Designing a minibinder against a NIPSNAP family protein

The binder covers a face of β-sheet and its adjoining loops on a NIPSNAP family protein from Eubacteriaceae bacterium. The 66-residue starting design lays two helices and a C-terminal tail across this surface. All structures and outcomes here are computed predictions, untested by experiment.

Target sequence: MVYEMRIYHIAAGKRKELENRFQNVTFSLLEKHGIEVCDYWLDEEGKTLCYICRFGDSAMRNGQWEAFKTDPEWKAAKAKSEEKGALVDKIESYVVMRPDYIRPLWKE

Starting binder: MVEKLTEEEKKELLEQAFQLIDALIERRRRNRGKRQSERAQRNFKKLIRYLRILAANGVGKAVEED

The two are predicted to dock like this:
């Protein structure tokens, strides 16, 4: 399993627009492309939105993100929501793989 | 100036990060209604901090934006 934490740094004054796009469009399109969102969170100051997603492996991650990014439905929603400026200043992403030894292992 | 971890510290921090990831996954599956909570908020903040430290120490990968 490959896990990814994505951290969206919200552009000034764009919190509501970003939340609306996630709730109305982004989460559905992530699901359409098989990108499993494990959990998500918006901080109280409205400066960051983050979520965890997971993938079967790195090749699947690459293909699923490419399919999402090129989806005409996503492109249209992004363009419409950003007509008056980008909603996000920056996206950080951290990818980790779960090694076999991190789970509770019974010897033998 | 970078915080440097021993190999043992890297393993412990990665274990803690996956404990947080697993807690967040289990919470989402159980609490579909509401309960987004101060616990989830604290767990997200800890996980962000841990993943940044791990990436700075070569554990996992920081991916470029856009």

Mutations always refer to the binder. Each variant is built on and compared with the incumbent, the best design so far, which is initially the starting design.

Binder I25, in the first helix, rests against target C38. Does I25Y confer improved recognition of the target?

Prediction: No; recognition is unaffected. The tyrosine reaches target Y3, V37, C38, I52 and R54 and hydrogen-bonds to the backbone of E36, I52 and R54. Burying a hydroxyl costs it its bonds to water, which may offset the gain. I25 stays.

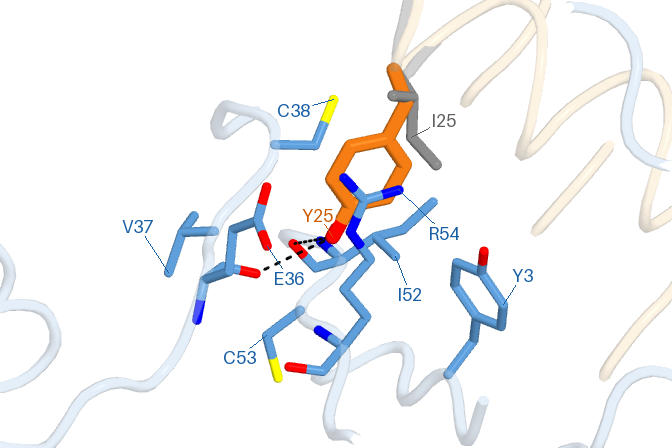
I25Y near target Y3, C38, I52 and R54, with the old side chain gray, the new one orange and target residues blue. Each close-up shows one of several predicted models, with close polar atoms joined by dashes; the text follows the consensus of the predictions, so the two can differ.

Binder L47, in the second helix, touches target M5 and I52. Would L47I make the binder better?

Prediction: Probably not; it looks unchanged. Isoleucine keeps target M5 but loses I52, so that contact seems dispensable here. The incumbent stands.

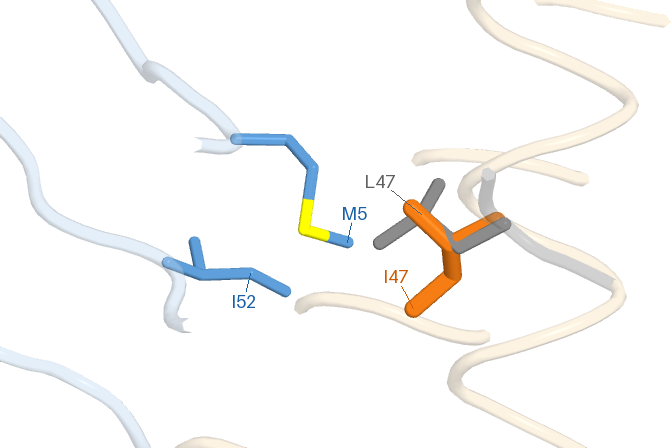
L47I beside target M5 and I52.

Binder L14, in the first helix, meets target P99 and I102, while binder L51, in the second, meets M5, Y94 and V96. Could you say whether L14G/L51F is a favourable change?

Prediction: No, unfavourable, and the pair is dropped. F51 keeps the same partners, but G14 only grazes target I102. Glycine removes hydrophobic surface and tends to destabilize helices, making it the likelier cause, though neither mutation is tried alone.

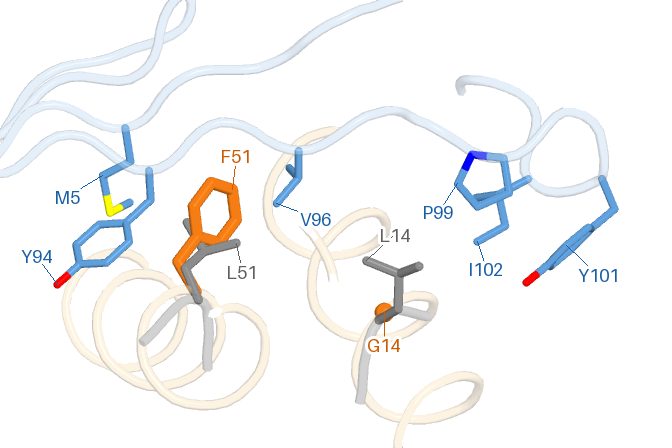
L14G and L51F with target M5, Y94, V96, P99 and I102.

Binder E65, in the tail, lies against target I91. Does E65D improve recognition?

Prediction: No; recognition stays about the same. The shorter aspartate scarcely reaches target I91, suggesting that the glutamate's packing contributes little. E65 remains.

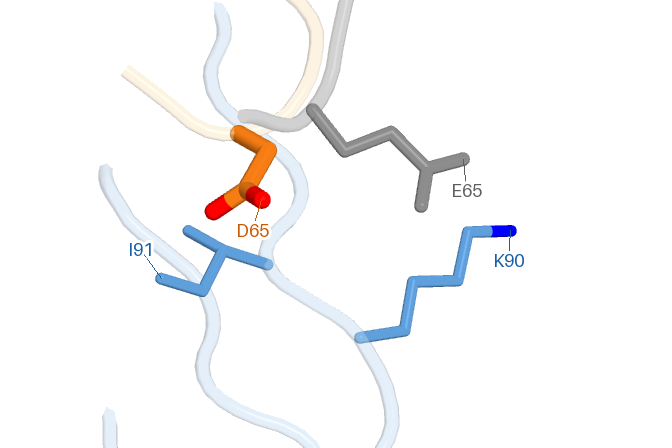
E65D near target K90 and I91.

Binder F18, in the first helix, sits among target Y3, V96, M97, R98, P99 and I102. Binder K45, in the second, touches target W41. Would F18M/K45Q make a better binder?

Prediction: Probably not; it looks much the same. M18 gives up target M97 and P99, and Q45 has no lasting partner. Flexible, nonpolar methionine may fill enough of the site to substitute for the ring. Neither mutation is kept.

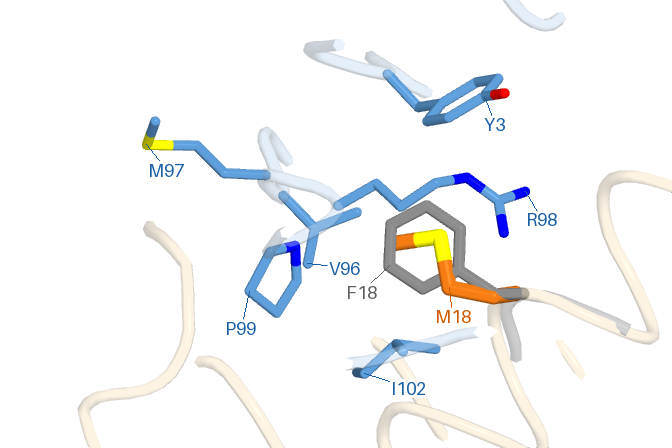
F18M among target Y3, V96, M97, R98, P99 and I102.

Binder T6, in the N-terminal loop, makes no persistent target contact. Binder F44, in the second helix, lies against target M5, D39, Y40, W41, C50 and I52. Is T6S/F44H favourable for binding?

Prediction: Neutral, neither favourable nor harmful. S6 stays clear of the target, while H44 keeps target W41 and hydrogen-bonds to D39. The polar bond may compensate for the lost packing. The incumbent is unchanged.

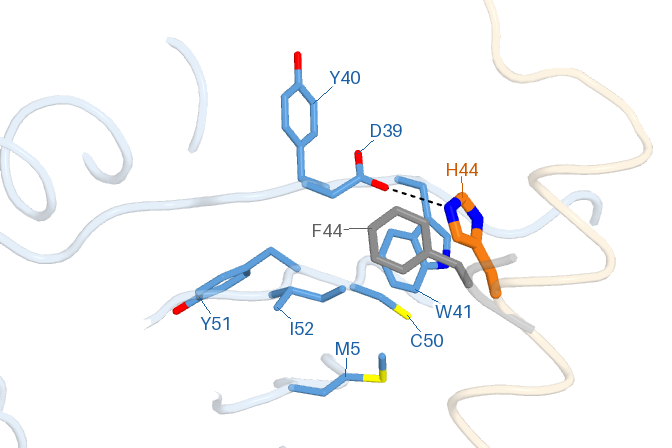
F44H with target M5, D39, W41, C50 and I52.

Binder A62, in the tail, touches target Y94. Does A62S confer improved recognition?

Prediction: No; recognition is unaffected. Serine, also small, still touches target Y94. Farther along, binder E64 gains a salt bridge with target K90 and binder E65 a backbone hydrogen bond with I91, without evident benefit. A62 stays.

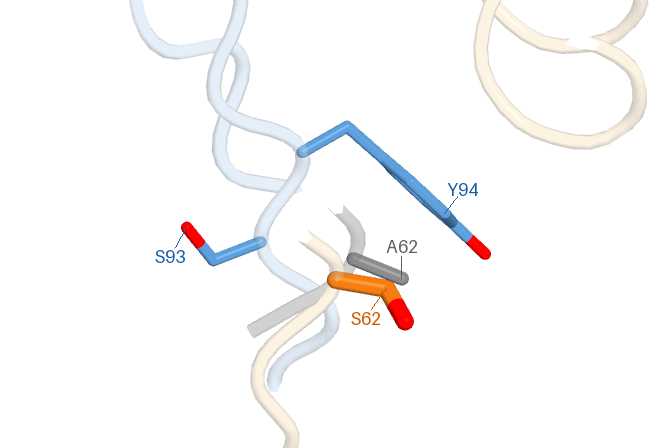
A62S beside target S93 and Y94.

Binder E65 still rests on target I91. Would E65M make the binder better?

Prediction: Probably not; it looks unchanged, and is set aside. Methionine touches target I91 and S93, so removing the charge and extending the packing seem insufficient here.

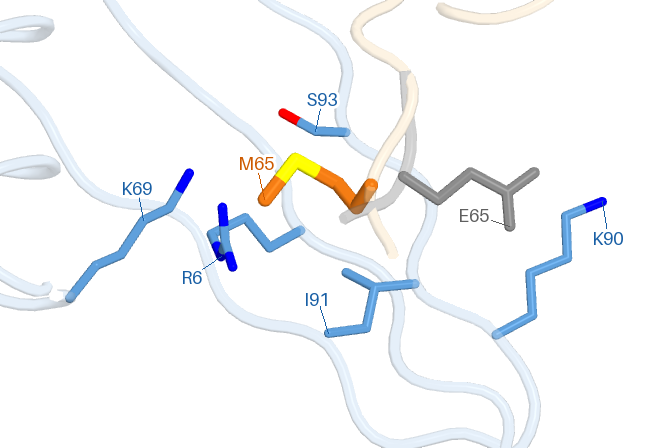
E65M near target R6, I91 and S93.

Binder L14 and F18 both contact target P99 and I102, with F18 also reaching Y3 and V96 through R98. Could you say whether L14I/F18Y is favourable?

Prediction: No, unfavourable, so both originals stay. I14 loses target P99. Y18 hydrogen-bonds to the backbone of target M97 and R98 but loses Y3. Binder K11 also leaves target Y101, and binder L51 leaves V96. The altered shapes may unseat the helices, though the two mutations' effects cannot be separated.

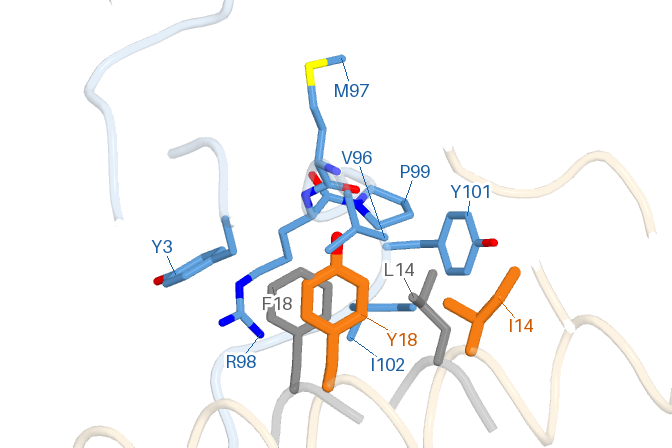
L14I and F18Y with target Y3, M97, R98, P99 and I102.

Binder L24, in the first helix, contacts target I52. Does L24V improve recognition?

Prediction: No; recognition holds level. Valine keeps target I52 and adds D39, so a smaller hydrophobic group apparently suffices. L24 is retained.

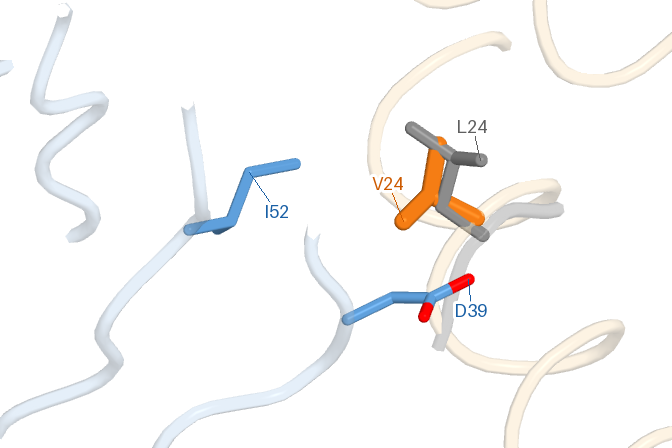
L24V beside target D39 and I52.

Binder E26, in the first helix, has no stable target partner, while binder F44 covers target M5, D39 through W41, C50 and I52. Would E26L/F44W make the binder better?

Prediction: Probably, yes, and this variant becomes the incumbent. L26 reaches target L105 and W106, and W44 keeps the phenylalanine's partners. Binder D22 also gains target W106, and binder I48 gains C50. Covering more hydrophobic surface is a plausible reason, but neither mutation can be credited alone.

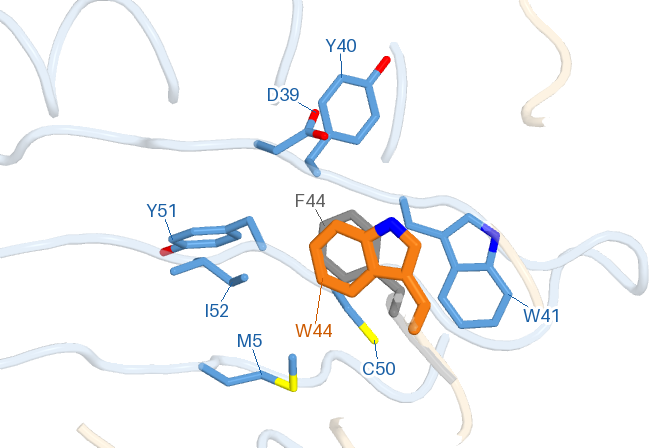
F44W with target M5, D39, Y40, W41, C50 and I52.

Binder Q41, in the second helix, now touches target W41 and E44 and hydrogen-bonds to the latter. Is Q41N a favourable change?

Prediction: Neutral. Asparagine hydrogen-bonds to both target residues, so the shorter amide seems to do an equivalent job. Q41 stays.

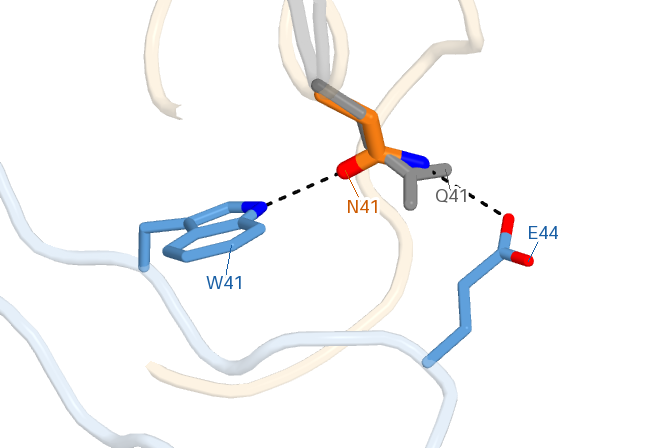
Q41N near target W41 and E44.

Binder E64, in the tail, only brushes target K90 and I91. Does E64D confer improved recognition?

Prediction: No; recognition is unaffected. Aspartate keeps the charge and is just as loosely engaged, which probably explains the tie. It is not adopted.

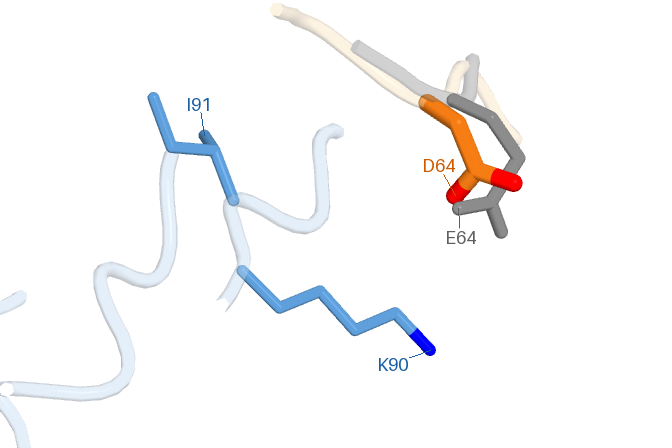
E64D near target K90 and I91.

Binder W44 spans target M5, D39 through W41, C50 and I52. Would W44Y make the binder better?

Prediction: Probably not; it looks unchanged. Tyrosine keeps only target W41 and C50, while binder R28 gains a salt bridge with target D39. As with histidine, less packing carries no clear penalty, suggesting that the position accepts various rings. W44 remains.

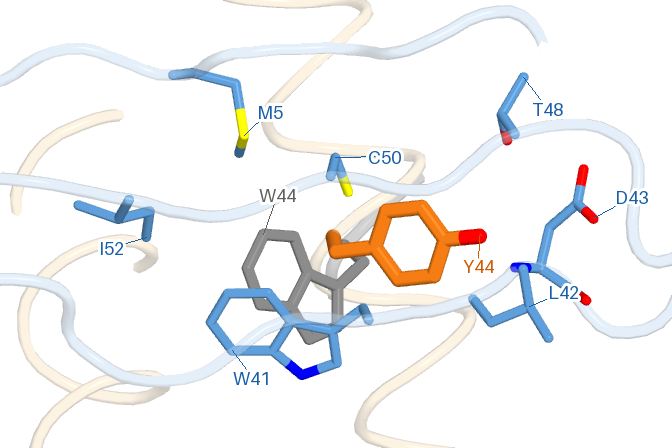
W44Y with target M5, W41, C50 and I52.

Binder I48, in the second helix, contacts target M5, I7 and C50. Could you say whether I48Y is favourable?

Prediction: Yes, favourable, and it joins the incumbent. Tyrosine keeps target M5 and I7, trades C50 for E92 and Y94, and hydrogen-bonds to E92, which loses its salt bridge with binder R52. A nonpolar ring with a polar tip probably suits this hydrophobic patch bordered by an acid.

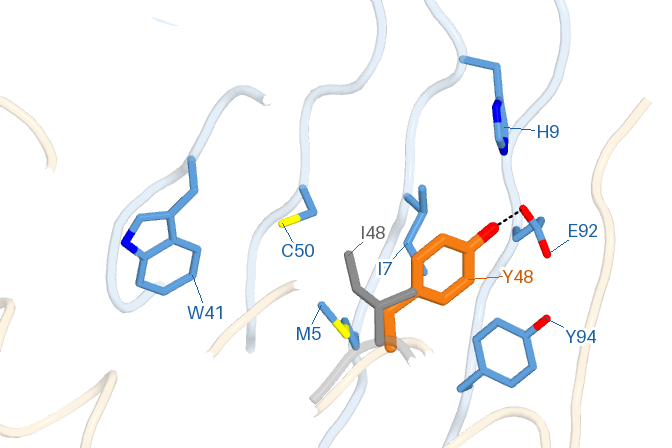
I48Y among target M5, I7, C50, E92 and Y94.

Binder Q41 now hydrogen-bonds to the backbone of target L42. Binder E65 forms salt bridges with target R6 and K69, and both packs against I91 and bonds to its backbone. Does Q41T/E65V improve recognition?

Prediction: Yes, recognition improves, and both mutations are carried forward. T41 only skims target L42 and E44, while V65 rests on R6 and I91. Binder R28 gains a salt bridge with target D39 and a hydrogen bond to the Y40 backbone, and binder I25 gains target I52. Valine's preference for extended backbones may suit the tail, or the first helix may sit better; neither mutation is isolated.

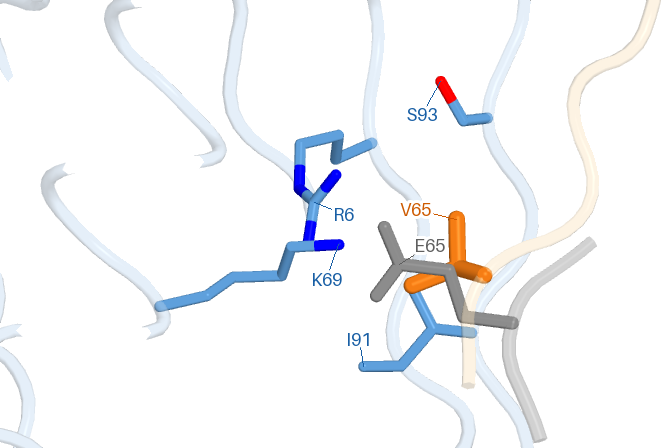
E65V with target R6, K69, I91 and S93.

Binder R32, in the loop between the helices, touches target C38 and D39 and hydrogen-bonds to the C38 backbone. Binder K61, in the tail, pairs backbone to backbone with target V95. Would R32K/K61E make the binder better?

Prediction: Probably not; it looks worse, and is discarded. E61 keeps the backbone bond, but K32 loses steady hold of the target, and binder R28 loses its bond to target Y40. Lysine may be unable to replace arginine's broad hydrogen-bonding group, although the charge reversal at 61 could also contribute.

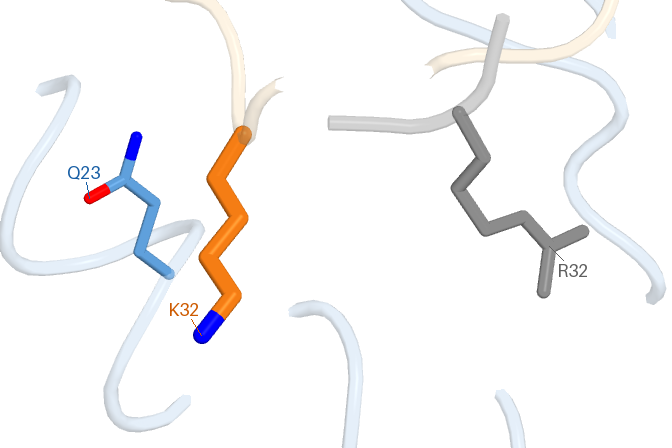
R32K, with the old binder laid onto the new pose and target Q23 drawn.

Binder Y48 lies against target M5, I7, E92 and Y94 and hydrogen-bonds to E92. Is Y48P a favourable change?

Prediction: No, strongly unfavourable, and Y48 stays. Proline keeps only target M5 and I7. In the other helix, binder F18 loses target P99, and binder L24 and I25 lose I52. Proline lacks the backbone NH that a helix relies on, so distortion probably compounds the loss of the ring and its hydrogen bond.

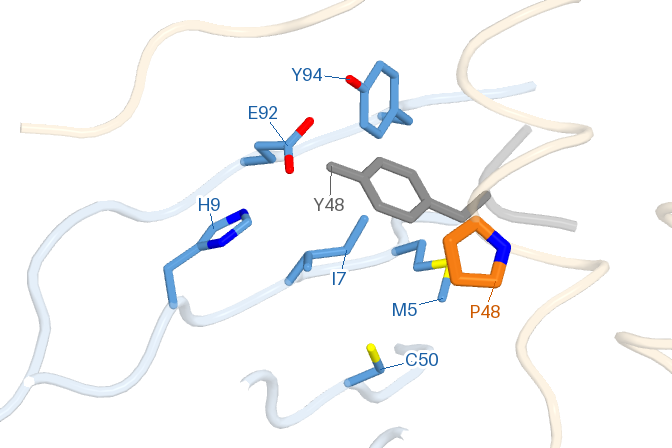
Y48P among target M5, I7, E92 and Y94.

The best design overall carries E26L/Q41T/F44W/I48Y/E65V. It is predicted to be far better than the start, with a confidently modelled interface.

Final binder: MVEKLTEEEKKELLEQAFQLIDALILRRRRNRGKRQSERATRNWKKLYRYLRILAANGVGKAVEVD

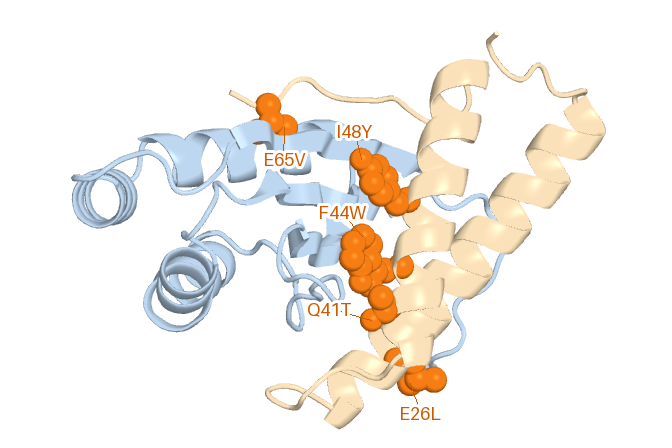
The final complex, with the target pale blue, the binder pale orange and side chains that differ from the start as orange spheres.

What does this target want from a binder? The predictions favor hydrophobic cover of the sheet and neighbouring loop: leucine at binder position 14 against target P99 and I102, phenylalanine or perhaps methionine at 18 near Y3 and V96, and aliphatic residues at 24, 47 and 51 over I52, M5 and Y94. Binder position 44 accepts several rings beside target W41. The clearest single preference is tyrosine at binder position 48, covering target M5, I7 and Y94 while bonding to E92.

Around the rim, the favored model pairs binder D22 with target R98 and places binder R28 and R32 at target C38 through Y40. The tail bonds through the backbone of binder K61 and V63 to target V95 and S93. Binder L26, T41 and V65 belong to improving pairs, but their individual worth is uncertain, and L26 has no steady target contact in the final model.

The predictions argue most strongly against proline at binder position 48, and also against L14G/L51F, L14I/F18Y and R32K/K61E. Extra contacts alone, as with I25Y, need not yield a better predicted binder.